Mutating a nanobody against UPF0235 protein NSJP_0417 from Nitrospira

Target sequence: MTTSLLCDGKDGTVLTIHLQPKSSRTAWVGKRGDALKVRVAAAPVDGEANDALIAFLAGEFDVAARAISIESGFTGRRKRLLIRGVSARQLEARLSRYGWW

Starting nanobody, numbered sequentially along the chain: EVQLVESGGGLVQPGGSLRLSCAASGYISSIRLVGWYRQAPGKGREFVAAIFKSGGLAYADSVKGRFTISRDNSKNTVYLQMNSLRAEDTAVYYCAAFVRRGTYYSYWGQGTQVTVSS

Predicted starting complex, target first:
């Protein structure tokens, strides 16, 4: 179920992202197991892929960038993120327009 | 702190073009990327395009091939050239600057309206 993708955490919502850098586009791809896949057109150098991910999520989720923390996987493609100040239900609502569920 | 001012919005017919500008001031040397986003009435905000400090470019699927993001460093301004505009492009367009200093900070402009209508 989709609840495994978005979990309530201490101060917000925890989600797992599978990040695909070097893409021709920056966009949501969809579910991949227990993660949401995002492709970014950034190279995986100098933290640029993480910059792209944070900027993408901040805009898409309508949250301040400082509300988003990479909790694990900073240098890897599989990342665990905390999005402060929002519930899992709120984020599911914002993602529902994509129809992946 | 970074201040951003968007300009260049307006009313245009389908198939037309507009160029949006995002002028940055303040502590701009720490900006990692500048992005354009848009929000249509009753819809969520969505990513449009970004330009990185490195010069790298990113585009959403919906605008690739029609929109071009660019930067003039001498004027600290980022541009979004929007061609082949469609009714679906009607939205308030926002620029945002993302700074990394320990954690990420985001700074947003006030928005500029783009209306594509016959």
């Amino acid at each position: 179920m989709t609840t495994s993708l978005l979990c309530d955490g201490k101060d917000g919502t925890v989600l797992t992202i599978h990040l695909q850098p070097k893409s021709s586009r920056t966009a949501w791809v969809g579910k991949r197991g227990d993660a949401l896949k995002v492709r970014v057109a950034a190279a995986p150098v100098d933290g640029e892929a993480n910059d792209a991910l944070i900027a993408f999520l901040a805009g898409e989720f309508d949250v301040a960038a400082r509300a988003i923390s990479i909790e694990s996987g900073f240098t890897g493609r599989r990342k665990r993120l905390l999005i402060r100040g929002v519930s899992a239900r709120q984020l599911e609502a914002r993602l529902s327009r994509y129809g992946w569920w | 702190e970074v201040q951003l001012v968007e300009s260049g919005g307006g009313l245009v017919q389908p198939g037309g073009s507009l160029r949006l500008s995002c002028a940055a001031s303040g502590y701009i040397s720490s900006i990692r990327l500048v992005g354009w986003y848009r929000q249509a009435p009753g819809k969520g905000r969505e990513f449009v395009a970004a330009i990185f400090k490195s010069g790298g470019l990113a585009y959403a699927d919906s605008v690739k091939g029609r929109f071009t993001i660019s930067r003039d460093n001498s004027k600290n301004t980022v541009y979004l050239q929007m061609n082949s505009l469609r009714a679906e492009d009607t939205a308030v367009y926002y620029c945002a600057a993302f700074v990394r200093r320990g954690t990420y900070y985001s700074y947003w402009g006030q928005g500029t309206q783009v209306t594509v209508s016959s």

All structures and binding outcomes here are computed predictions, not measurements.

Round 1. Problem: The binder's I28 and G56 make no steady target contact, while its S106, in CDR3, rests on target A65 and hydrogen-bonds to that residue's backbone. Does the I28T, G56S, S106D variant gain or lose predicted affinity? Solution: It gains predicted affinity and becomes the running best. S56 hydrogen-bonds to target E48, D106 keeps the backbone bond and also packs against target A64, and T28 stays uninvolved. Binder R45 picks up a hydrogen bond to the backbone of target A58. The added contacts probably help, though no single mutation can be credited.

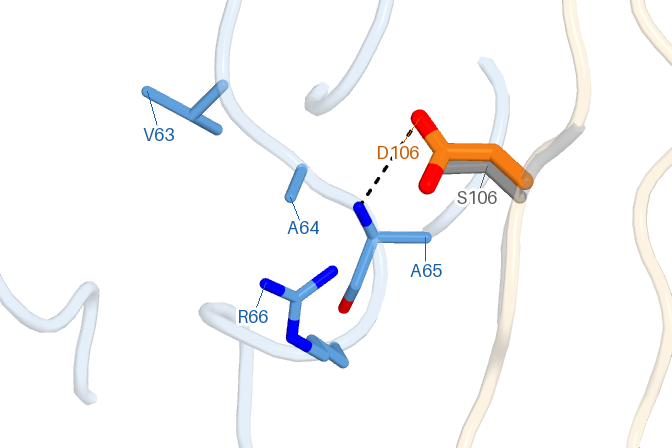
S106D beside target V63, A64, A65 and R66, with the old side chain gray, the new one orange and target residues blue. Here and below, any dashes link polar atoms that lie close in one sampled model; the description keeps to bonds found in a majority of the models.

Round 2. Problem: Binder R32 and R100 both form salt bridges with target D51; R32 also packs against it and hydrogen-bonds to the backbone of target D46. Identify the impact of R32I and R100Y on predicted binding strength. Solution: Predicted strength increases, and both mutations join the running best. I32 simply lies against D51, and Y100 has no steady contact. The contacts do not explain the gain, but these salt bridges appear dispensable, perhaps because exposed charges are already well satisfied by water.

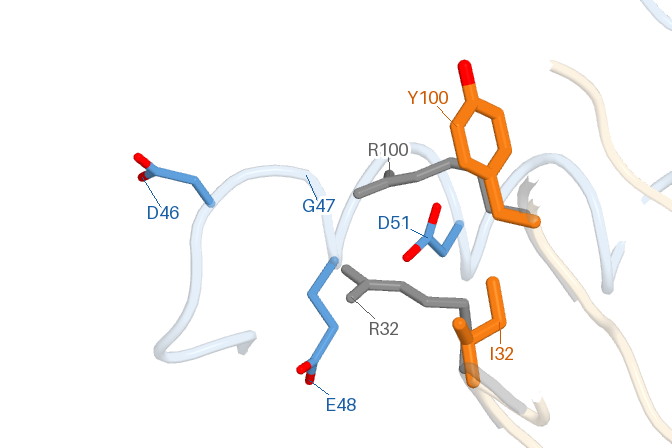
R32I and R100Y, with target D46, G47, E48 and D51.

Round 3. Problem: Binder S56 hydrogen-bonds to target E48, and binder F98 covers target A55, A58 and A65. Do S56A and F98S undermine what the running best does well? Solution: Yes, predicted binding is far worse, and the model cannot place the variant with confidence. Alanine lacks the hydroxyl for E48, and serine is probably too small and polar to cover the alanines. Either loss could be responsible.

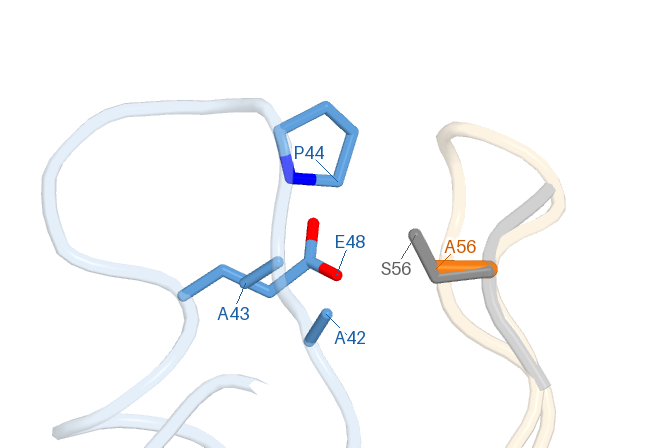
S56A near target A42, A43, P44 and E48, with the variant laid onto the earlier design's pose.

Round 4. Problem: Binder Y59 pairs backbone to backbone with target T26, and binder F98 sits on the target's alanine patch. Should we worry that Y59F and F98L might wreck binding? Solution: Yes, binding is predicted to worsen greatly. F59 keeps the backbone bond, but L98 leaves the alanines and touches target D51 instead. That points to position 98, where leucine may lack the breadth of an aromatic ring.

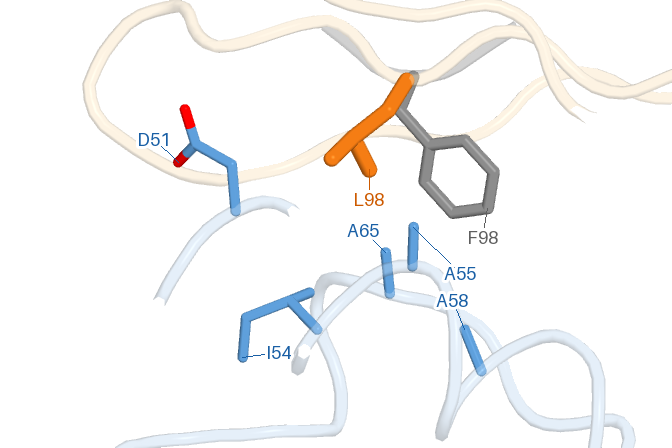
F98L, with target D51, I54, A55, A58 and A65.

Round 5. Problem: Binder Y104 hydrogen-bonds to target D51, packs against target D51, I54 and A65, and pairs with the backbone of target R66. Binder D106 lies on target A64 and A65. What happens to binding with Y104W and D106S? Solution: It deteriorates sharply in the model. W104 retains the packing but loses the hydrogen bonds to D51 and R66, while S106 keeps only the bond to the A65 backbone. The bulkier ring probably cannot reproduce tyrosine's polar contacts, and serine gives up packing.

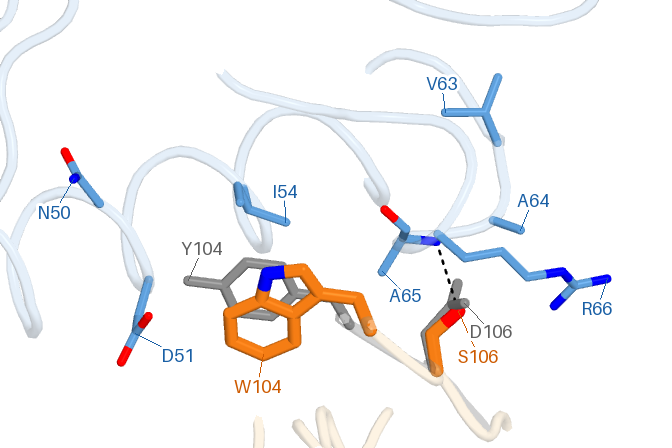
Y104W and D106S, with target N50, D51, I54 and V63 through R66.

Round 6. Problem: Binder I32 and Y104 both contact target D51, while binder Y105 only grazes target A65 and R66. Does the I32L, Y104F, Y105I variant gain or lose predicted affinity? Solution: It loses a great deal of predicted affinity. F104 preserves the packing and backbone pairing but has no hydroxyl to offer D51. L32 hardly reaches D51, I105 makes no steady contact, and binder F98 slips off target A58. The missing hydroxyl is a plausible cause among several.

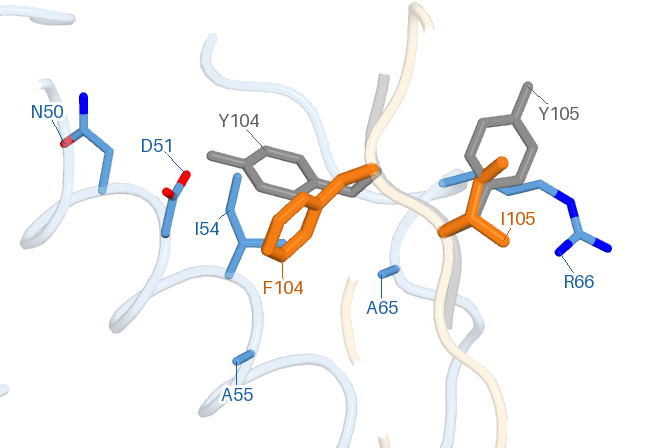
Y104F and Y105I, with target N50, D51, I54, A55, A65 and R66.

Round 7. Problem: Binder S56 bonds to target E48, binder A58 brushes target T26 and A41, and binder D106 holds target A64 and A65. Identify the impact of S56D, A58G and D106I on predicted binding strength. Solution: Predicted strength decreases steeply, and no reliable binding arrangement emerges. D56 would put a negative charge near E48, and the I106 side chain cannot hydrogen-bond to A65. Glycine may also loosen CDR2.

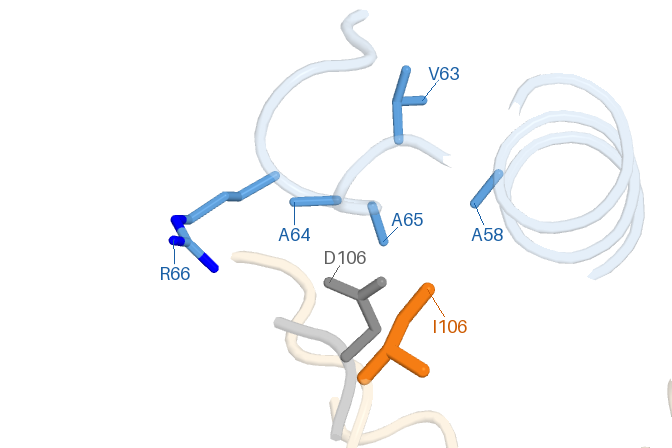
D106I, with target A58 and V63 through R66.

Round 8. Problem: Binder F98 and D106 meet the target around its A65. Do F98L and D106E undermine what the running best does well? Solution: Yes, the prediction is much poorer, and the binder's placement is uncertain. Glutamate keeps the charge but may be too long for the backbone bond to A65. Since F98L also featured in the decline of round 4, D106E cannot be judged separately.

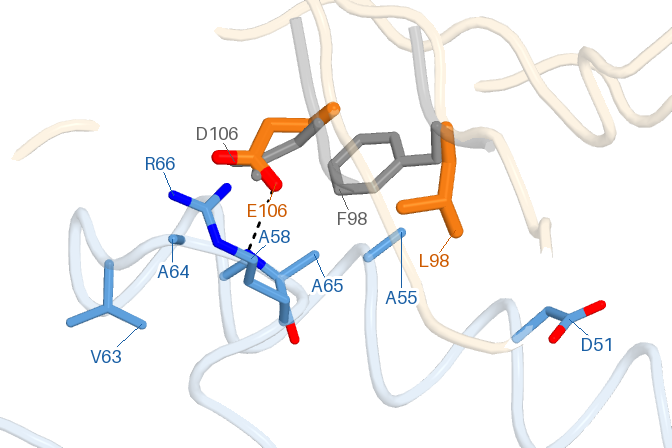
D106E and F98L, with target D51, A55, A58 and V63 through R66.

Round 9. Problem: Binder I32 packs against target D51, binder S54 hydrogen-bonds to target E48, and binder L57 skims target A41. Should we fear for binding with I32L, S54D and L57Y? Solution: Yes, it is predicted to be far weaker. D54 replaces a hydrogen-bond donor with a negative charge close to E48, so repulsion is a likely contributor. L32 again has little contact with D51, and Y57 still only skims A41.

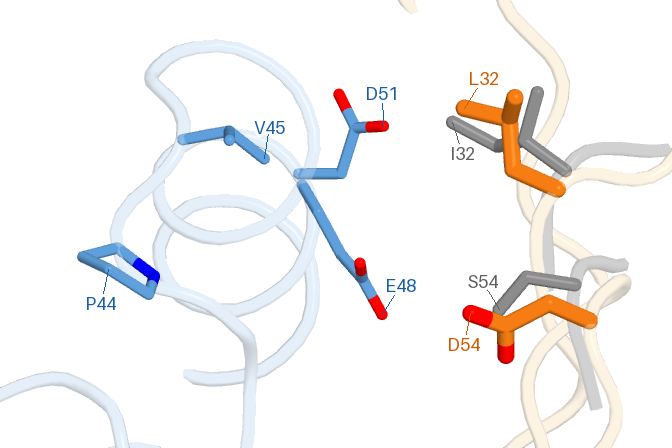
S54D and I32L, with target P44, V45, E48 and D51.

Round 10. Problem: Binder S56 engages target E48, binder V99 has no steady partner, and binder D106 engages target A64 and A65. What happens to binding with S56G, V99Y and D106T? Solution: Modelled binding deteriorates badly, without a dependable bound structure to inspect. Glycine gives up the hydroxyl, branched threonine may fit poorly against A65, and a bulky tyrosine could reshape CDR3.

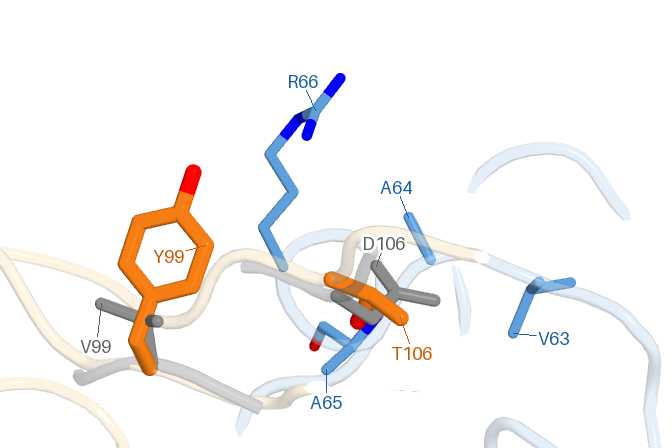
D106T and V99Y, with target V63 through R66.

Round 11. Problem: Binder L33 spans target D51 and A55, binder S56 bonds to target E48, and binder D106 sits against target A64 and A65. Does the L33I, S56Y, D106N variant gain or lose predicted affinity? Solution: Its predicted affinity falls a long way. N106 keeps the old contacts and adds a bond to the backbone of target V63. Y56 trades E48 for packing on target A41 through A43, and binder F52 gains contact with A41 and A42. However, I33 loses target A55 and binder F98 loses target A58. The new contacts apparently cannot replace the grip on the helix.

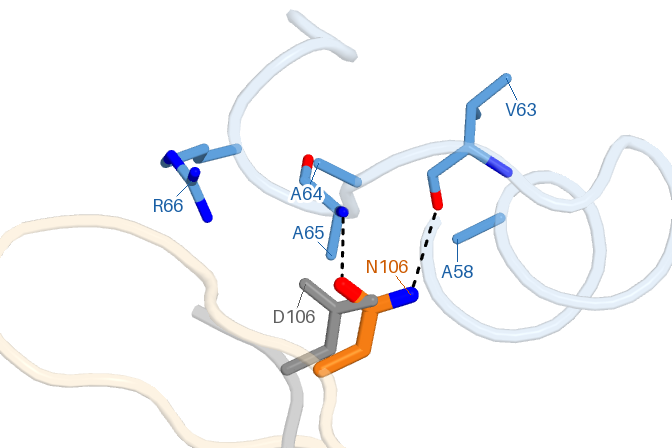
D106N, with target A58 and V63 through R66.

Round 12. Problem: Binder L33 packs against target D51 and A55, while binder T103 lightly touches target R66. Identify the impact of L33F and T103S on predicted binding strength. Solution: Predicted strength decreases. F33 keeps A55 but loses D51, and S103 behaves much like threonine. Leucine's shape seems to bridge these neighboring helical turns better than either phenylalanine or isoleucine.

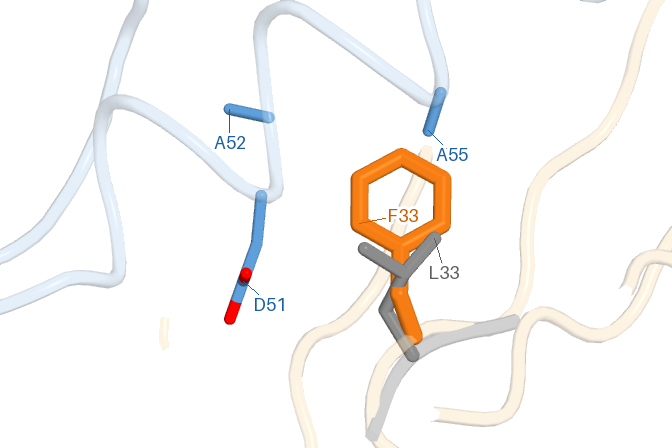
L33F, with target D51, A52 and A55.

Round 13. Problem: Binder Y104 engages target D51, I54, A65 and R66, whereas binder L57 and Y105 make only glancing contact. Do L57R, Y104D and Y105M undermine what the running best does well? Solution: Yes, predicted binding drops drastically, and the model settles on no convincing placement. The likeliest cause is D104, which removes the ring and would bring a like charge toward D51.

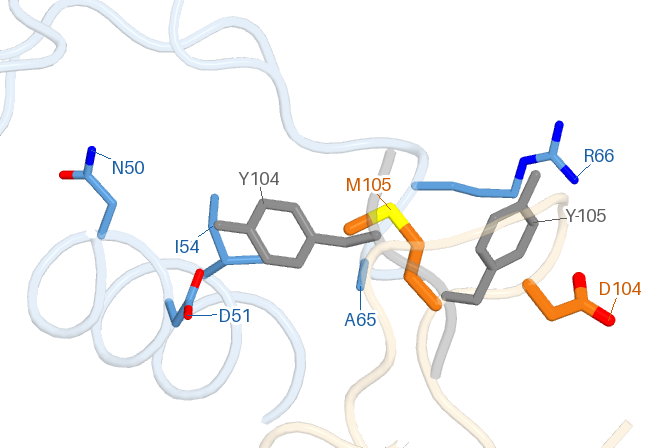
Y104D and Y105M near target N50, D51, I54, A65 and R66, with the variant laid onto the earlier design's pose.

Round 14. Problem: Binder I32 rests on target D51, binder S56 bonds to target E48, and binder V99 makes no steady contact. Should we worry about I32R, S56G and V99I? Solution: Yes, binding is predicted to worsen. R32 regains its salt bridge with D51, but G56 loses E48 and I99 remains uninvolved. Two of these mutations restore starting residues, and the result is consistent with isoleucine and serine having helped.

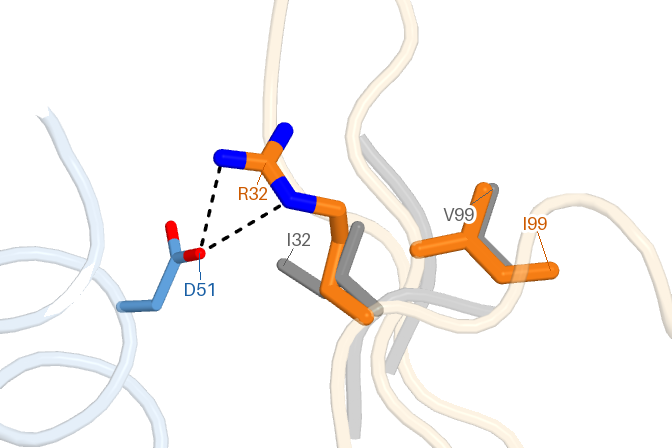
I32R and V99I, with target D51.

Round 15. Problem: Binder Y59 pairs with the backbone of target T26, and binder F98 covers target A55, A58 and A65. What happens to binding with Y59H and F98L? Solution: Computed binding deteriorates severely. H59 keeps the pairing, which needs only backbone atoms. L98 touches target D51 and A55 but misses A58 and A65. The recurring loss of coverage implicates F98L, although it is never tested alone.

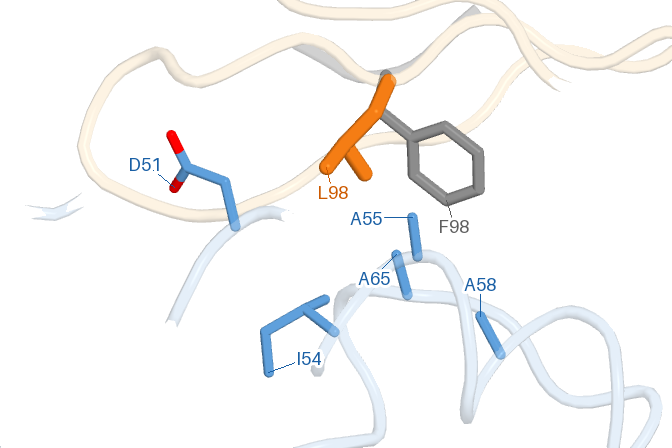
F98L, with target D51, I54, A55, A58 and A65.

Round 16. Problem: Binder L33 contacts target D51 and A55, binder S54 bonds to target E48, and binder A58 brushes target T26 and A41. Does the L33Y, S54N, A58T variant gain or lose predicted affinity? Solution: It loses predicted affinity heavily. T58 hydrogen-bonds to T26 and packs against T26 and A41, but Y33 loses D51 and N54 scarcely reaches E48. Binder F52 and S56 also let go of E48, and binder D61 stops packing against target R25. Losing the hold on E48 probably outweighs threonine's gains.

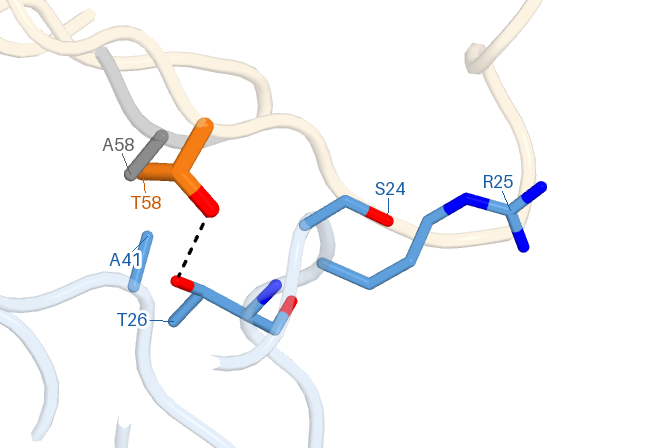
A58T, with target S24, R25, T26 and A41.

The overall best comes from round 2 and carries I28T, R32I, G56S, R100Y and S106D. It is predicted to bind far better than the starting nanobody, with a confidently modelled interface.

Final sequence: EVQLVESGGGLVQPGGSLRLSCAASGYTSSIILVGWYRQAPGKGREFVAAIFKSGSLAYADSVKGRFTISRDNSKNTVYLQMNSLRAEDTAVYYCAAFVYRGTYYDYWGQGTQVTVSS

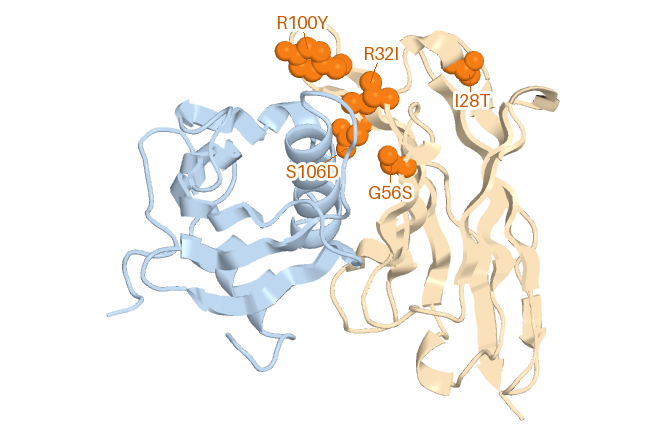
The final complex, with the target pale blue, the binder pale orange and side chains that differ from the start as orange spheres.

The predictions favor a binder that fits closely along the target helix bearing D51, I54, A55 and A58. In CDR3, that means phenylalanine at 98 over the alanines, tyrosine at 104 to combine packing with a hydrogen bond to target D51, and aspartate at 106 against target A64 and A65. In CDR1, isoleucine at 32 and leucine at 33 are preferred. In CDR2, small hydroxyl donors at 54 and 56 suit target E48, alongside binder F52.

Other contacts persist from the start: binder Y59 pairs with the backbone of target T26, and the framework's Y37, R45, F47, D61 and W108 stay engaged, including salt bridges from R45 to target D62 and from D61 to target R39. These framework residues are never varied.

The predictions argue against acidic side chains facing target E48 or D51, smaller residues at binder 98, rings at binder 33, and replacing binder Y104 even with another aromatic. Salt bridges to D51 appear unnecessary, and new peripheral contacts do not seem to repay the loss of central ones. Because every round combines mutations, each single-position preference remains an inference.